# Mutating a minibinder against an LRAT domain-containing protein

The target was an LRAT domain-containing protein from Euacanthomorphacea.

Target sequence: MDPKKFDAEPGDLIEIDRWMYQHWAIYIGGEEVVNFAPPNGDIALEHPKGQVKREKIWEVVGNDKFKINNLLDDKYQPRERDIIVKDAVRMVGLELPYHLTFCNCEHFVTYIRYGIPESTQCFLRV

Starting binder sequence: QEITRREFILANFLWSIRTLLKMIAEALKNGGFDGDFLERFFREFEETYEYVEEELEKTADEDDDDEQ

Computed backbone of the complex, before any changes:
């Protein structure tokens, strides 16, 4: 339970290994993250929607492996950390269409950290 | 410099459409797709469009100054 070497900084991206797919979140400090996900982790077969939520990181991570992964830092300049956090929190409460195969959780975090509309490589992993 | 809710709503929609188009392109390279796939695609597009339209309408009031 104790994260002995959790040294994320606000604005860092957290990659959570859900075995068959990865989930993504933005660390905002205080052991909290903002992420875009279905309410209960369920994926409805029809009309799934997700919500941008502010959650405790350990509730999102659960028993899964996770790591800090600022995956596009080698290609793009990240935005300033306080701006990343401010914008992530601004999105809390939005309800938008969500589908696992569209990788909406990854797109959310990369859009906020980097400010770009470009795709990640999520499609290549599916 | 800030990303607004409206900008994210639109970015999410465009990303979803781009992803659907990539899935269609991949299906065409693999010999096509059946009618059930097309119906699900258009159904999801229509529903996504309705959600986006509703969310944009909500945030339009946030841009609005006061109302009488």
């Amino acid at each position: 339970m104790d994260p002995k070497k959790f040294d994320a900084e606000p604005g860092d991206l957290i990659e959570i290994d859900r075995w068959m797919y990865q989930h993504w979140a933005i660390y905002i400090g205080g052991e909290e993250v903002v992420n875009f996900a279905p309410p209960n982790g369920d994926i409805a077969l029809e009309h799934p929607k997700g919500q941008v939520k502010r959650e405790k990181i350990w509730e999102v991570v659960g028993n899964d492996k996770f790591k800090i992964n600022n995956l596009l830092d080698d290609k793009y300049q990240p935005r300033e950390r306080d701006i990343i956090v401010k914008d992530a929190v601004r999105m809390v409460g939005l309800e938008l269409p969500y589908h696992l195969t569209f990788c909406n959780c990854e797109h959310f975090v990369t859009y906020i950290r980097y400010g770009i509309p470009e795709s990640t490589q999520c499609f290549l992993r599916v | 410099q800030e990303i607004t809710r409206r900008e994210f709503i639109l970015a999410n929609f465009l990303w979803s459409i781009r992803t659907l188009l990539k899935m269609i392109a991949e299906a065409l390279k693999n010999g096509g797709f059946d009618g059930d796939f097309l119906e699900r695609f258009f159904r999801e597009f229509e529903e996504t469009y309705e959600y986006v339209e509703e969310e944009l309408e909500k945030t339009a009031d946030e841009d609005d100054d006061d109302e009488q």

All structures and effects on binding are a model's predictions, plausible perhaps, but never measured.

## Trial 1

The binder's mutations were E to H at position 2, K to R at 22 and E to D at 55. In the opening loop, E2 had formed a salt bridge with target R90. K22 in helix 1 had grazed target F123, and E55 in helix 2 had touched target L96.

In this model, the mutations appeared to leave the binder worse at binding. H2 still met target R90, but without the salt bridge, a plausible cost of trading an acid for a mostly neutral ring. D55 kept its contact, and R22 had no stable partner.

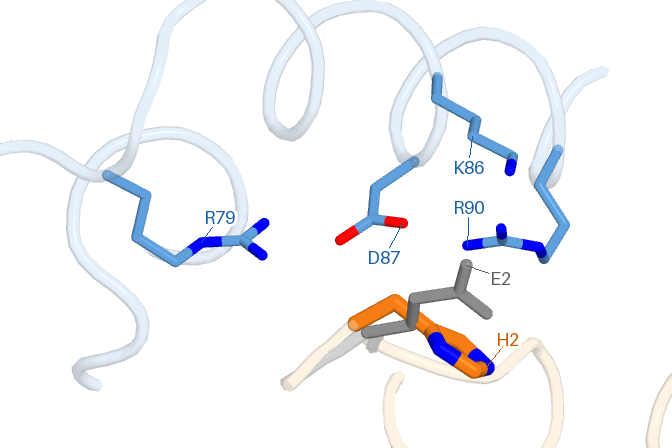
E to H at position 2 (old side chain gray, new orange), with target D87 and R90 in blue. In every panel, a dashed line is a polar contact in that particular model; a bond that most other predictions lack is treated as absent in the text.

## Trial 2

A to G at position 11, in helix 1, accompanied Y to W at 51, in helix 2. A11 had rested on target Y111, and Y51 on target K49 and P97.

Per the model, the pair probably impaired recognition. W51 added contacts with target E95 and L96, but G11 lost target Y111. Glycine may have cost both packing and helix stability.

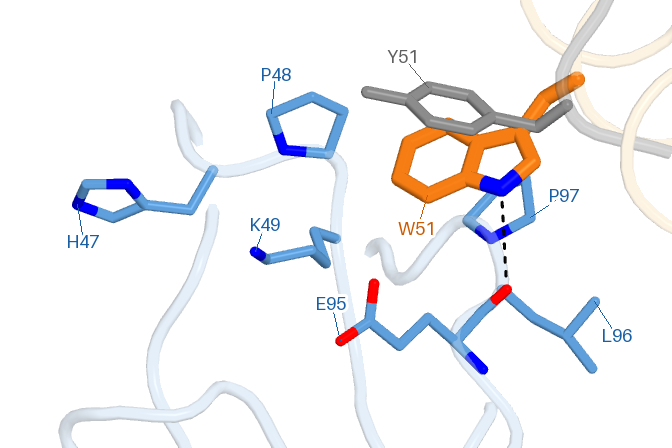
Y to W at position 51, with target K49, E95, L96 and P97.

## Trial 3

Next came W to Y at position 15 and Y to Q at 51. W15, in helix 1, had hydrogen-bonded to the target's F102 backbone and touched its H107 and S119. Y51 had lain against target K49 and P97.

With these mutations, the binder was predicted to grip better, and it became the template for further trials. Both positions kept their partners, and Y15 also packed against target F102. Elsewhere, binder E44 gained a hydrogen bond to target H99. The smaller side chains may have let the helices settle closer, though neither was tested alone.

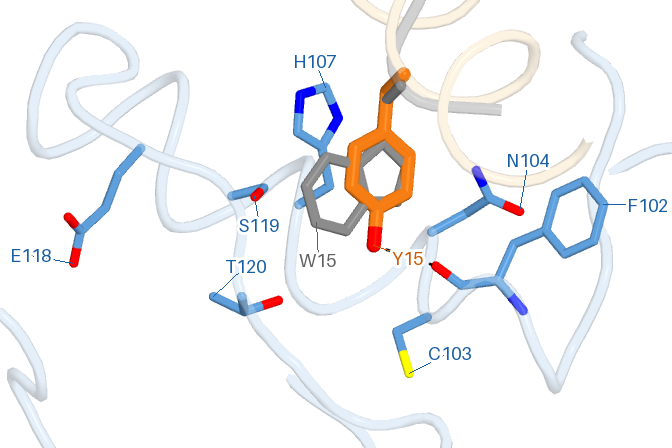
W to Y at position 15, with target F102, H107 and S119.

## Trial 4

This trial paired R to N at position 5 with E to Q at 54. From helix 1, R5 had hydrogen-bonded to the target backbone at R90 and V92 and leaned on target R90, M91 and L94. E54, in helix 2, had only brushed target K49.

Once these were made, the binder was expected to grip far more loosely than the template. N5 retained only target L94, Q54 had no lasting contact, and binder K58 lost its salt bridge to target E95. Asparagine was probably too short to reach the backbone that arginine had held.

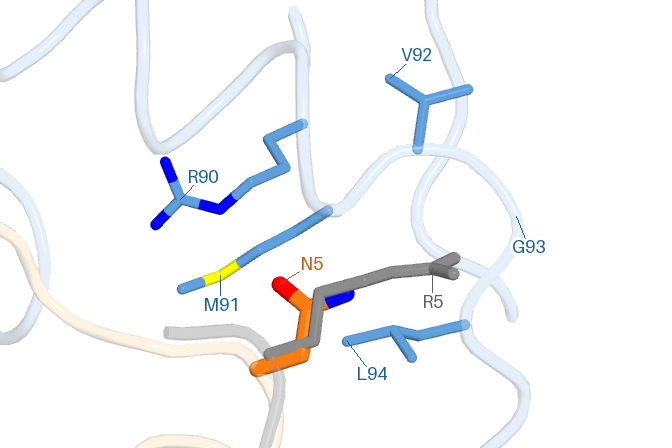
R to N at position 5, with target R90, V92 and L94.

## Trial 5

Y to F at position 15 came with E to I at 47. Y15 had hydrogen-bonded to the target's F102 backbone, and E47, in helix 2, to target H47.

In this model, the pair appeared to leave the binder no better or worse at binding, and the template stayed. Both hydrogen bonds vanished, but F15 still lay against target F102 and H107, and I47 against target H47. Packing seemed to matter more here than either bond.

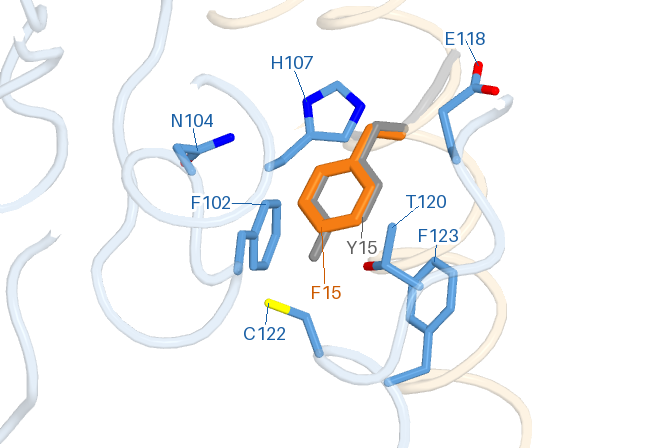
Y to F at position 15, with target F102 and H107.

## Trial 6

The mutations were I to R at position 3, R to K at 18 and E to H at 55. Loop residue I3 had nestled among target R79, M91, Y111 and I112. R18 had skimmed target S119 and T120, while E55 had lain along the target's L94 to L96 strand.

Per the model, the set probably impaired recognition severely. The binder could not be placed reliably, so no new contacts could be read. Forcing a charge into the largely hydrophobic site of I3 was one possible cause.

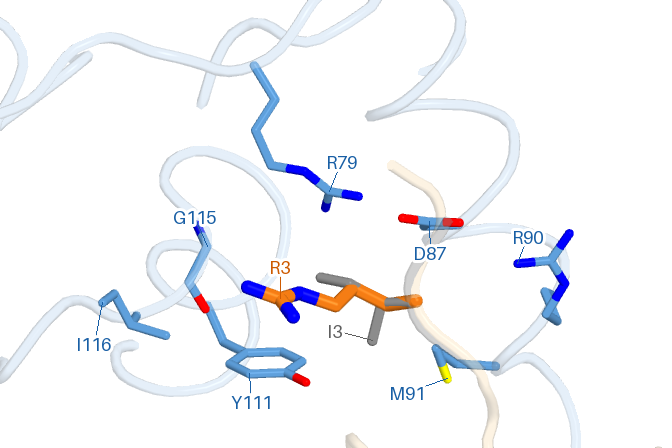
I to R at position 3, with target R79, M91 and Y111.

## Trial 7

Y to G at position 15 was combined with E to M at 47. Y15 had contacted target F102, H107 and S119, and E47 had engaged target H47.

With these mutations, the modelled binder gripped far worse. G15 hardly reached the target, M47 had no consistent partner, and binder L20 lost target F102. New hydrogen bonds elsewhere apparently could not make up for the missing ring.

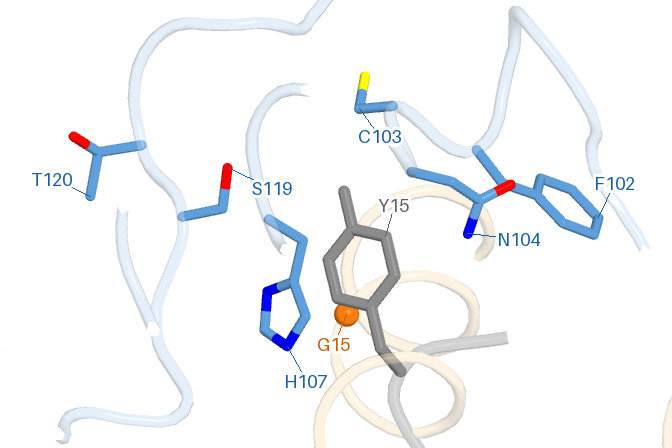
Y to G at position 15, with target F102, N104 and H107.

## Trial 8

Helix 1 received A to K at position 11 and T to D at 19. A11 had touched target Y111, and T19 target F102.

Once both were made, the predicted grip was looser than the template's. The new residues kept those partners, but binder Y15 lost its packing and hydrogen bond with target F102 and met target P117 instead. Charges on either side may have displaced the tyrosine.

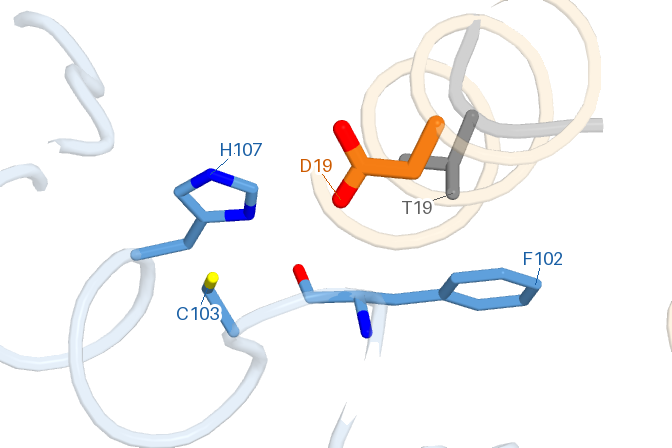
T to D at position 19, with target F102, C103 and H107.

## Trial 9

This trial combined E to D at position 2, I to W at 9 and R to Q at 18. E2 had paired with target R90. In helix 1, I9 had sat on target L94 and L96, and R18 had grazed target S119 and T120.

In this model, the trio appeared to leave the binder far worse at binding. No dependable arrangement emerged, so contacts could not explain the result. Tryptophan may have been too bulky against the target strand.

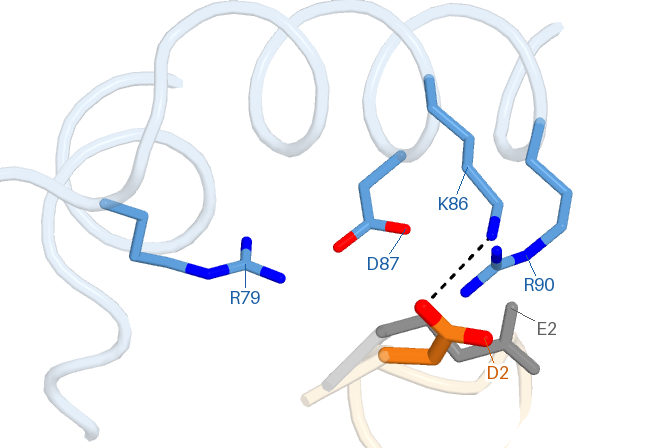
E to D at position 2, with target K86, D87 and R90.

## Trial 10

E to P at position 2 accompanied Y to R at 15. E2 had made the salt bridge to target R90, and Y15 had engaged target F102, H107 and S119.

Per the model, these mutations probably impaired recognition. P2 made only glancing contacts. R15 kept target H107 and bonded to the target's P117 backbone, but both it and binder M23 lost target F102. Losing either the salt bridge or the aromatic packing could have been responsible.

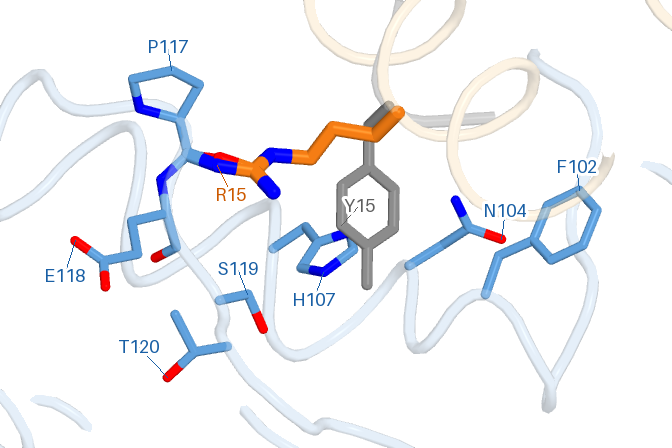
Y to R at position 15, with target F102, H107 and P117.

## Trial 11

Helix 1 took E to W at position 7, A to W at 11 and Y to M at 15. E7 had brushed target Y111, A11 had rested on it, and Y15 had met target F102, H107 and S119.

With these three, the binder was computed to grip worse. Both tryptophans lay against target Y111, but binder M15 and M23 were out of contact with target F102. Extra bulk at one patch seemingly did not repay the loss at the other.

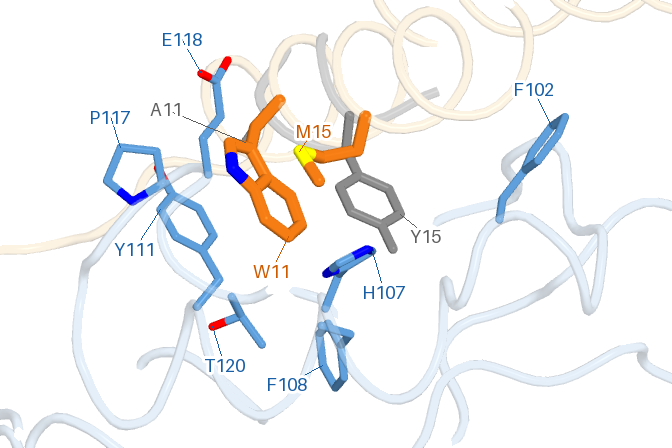
Y to M at position 15 and A to W at 11, with target F102, H107 and Y111.

## Trial 12

F to M at position 8 came with E to Q at 44. F8, in helix 1, had sat among target M91, L94, L96, F108 and Y111. E44, in helix 2, had hydrogen-bonded to target H99.

Once these were made, the binder was expected to grip about as tightly as the template, which was retained. M8 exchanged target L96 for I112, and Q44 shifted to target H47. Flexible, nonpolar methionine seemed an adequate filler for this hydrophobic pocket.

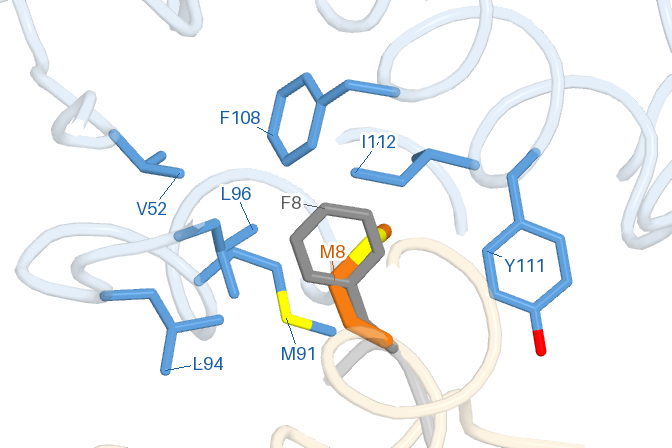
F to M at position 8, with target M91, F108, Y111 and I112.

## Trial 13

Helix 2 received T to I at position 48 and K to R at 58. T48 had touched target P97, and K58 had formed a salt bridge with target E95.

In this model, the pair appeared to leave the binder better at binding, and both entered the template. I48 stayed on target P97, whose backbone gained a hydrogen bond from binder N12. R58 traded the salt bridge for a hydrogen bond to the target's G93 backbone. Isoleucine may have suited the nonpolar proline ring better, or arginine's reach may have helped.

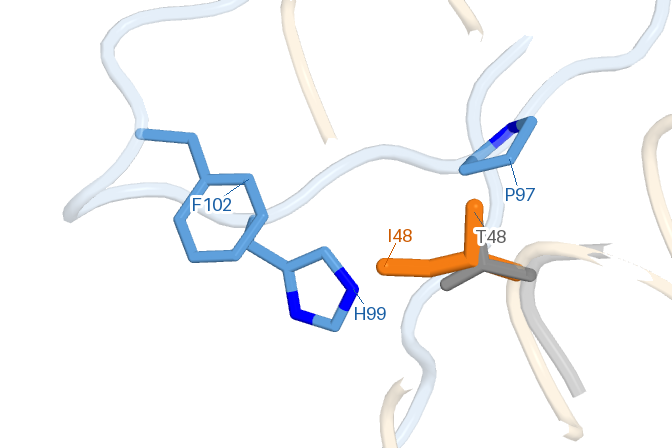
T to I at position 48, with target P97, H99 and F102.

## Trial 14

The mutations were A to H at position 11, Y to F at 15 and Q to E at 51. A11 had touched target Y111, while Y15 and Q51 had hydrogen-bonded to the target backbone at F102 and P48, respectively.

Per the model, the set probably impaired recognition. H11 gained a hydrogen bond to target H107, but both backbone bonds disappeared, as did that of binder N12. Since F15 had been tolerated in trial 5, H11 or E51 seemed the likelier cause.

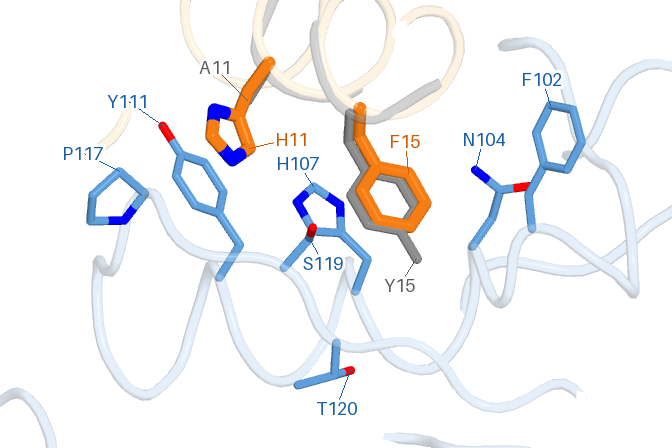
Y to F at position 15 and A to H at 11, with target F102, H107 and Y111.

## Trial 15

F to M at position 8 returned, now with R to Q at 58. F8 had filled the pocket around target M91 and F108, and R58 had bonded to target G93.

With this pair, the predicted grip was far worse. M8 packed as in trial 12, while Q58 found no stable partner. That comparison pointed toward the loss of arginine, although the template and accompanying mutation both differed.

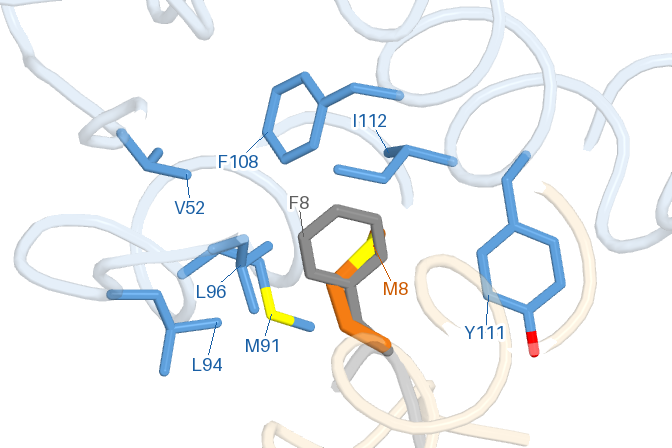
F to M at position 8, with target M91, L94, L96 and F108.

## Trial 16

Helix 1 took I to S at position 9, S to N at 16 and T to Q at 19. I9 had lain on target L94 and L96, and S16 and T19 on target F102.

Once these were made, the binder was predicted to grip more tightly than the template, and all three were kept. N16 and Q19 stayed against target F102, and N16 added a hydrogen bond to target N104. S9 scarcely reached the leucines. The longer amides may have outweighed that lost packing, though no mutation was isolated.

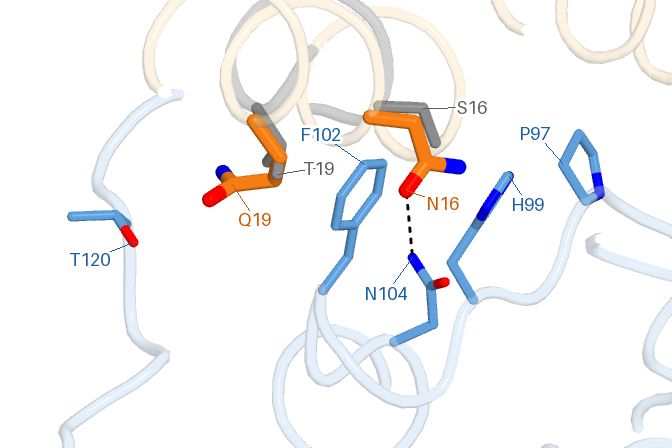
S to N at position 16 and T to Q at 19, with target F102 and N104.

## What the predictions favored

Trial 16 gave the best design, predicted to bind far better than the start. It carried S9, Y15, N16, Q19, I48, Q51 and R58, from trials 3, 13 and 16.

Final binder sequence: QEITRREFSLANFLYNIRQLLKMIAEALKNGGFDGDFLERFFREFEEIYEQVEEELERTADEDDDDEQ

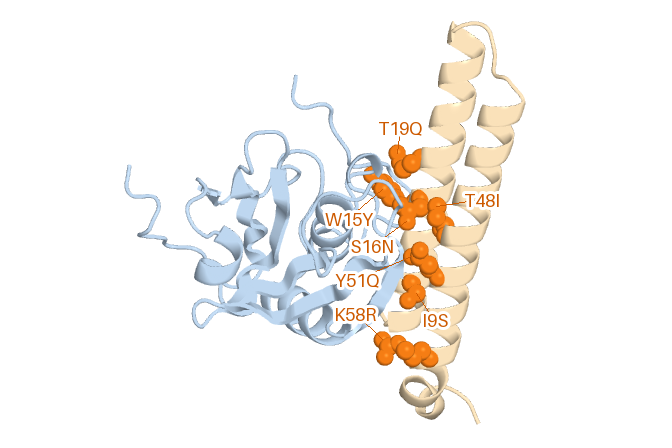
The final complex, with the target pale blue, the binder pale orange and the mutated side chains as orange spheres.

Because mutations came in groups, each positional preference was an inference. The predictions favored hydrophobic side chains at binder positions 3 and 8, against target M91 and Y111. Around target F102 they favored an aromatic ring at binder position 15, supported by neutral amides at 16 and 19 and nonpolar residues at 20 and 23. Binder I48 and Q51 suited the surface around target P97.

The favored polar anchors were glutamate at binder position 2, facing target R90, and arginines at 5 and 58, long enough to reach the target backbone. The predictions argued against shortening those arginines, removing the ring at 15, placing charge at 3, 19 or 51, or replacing the alanine at 11 with glycine or a bulky residue.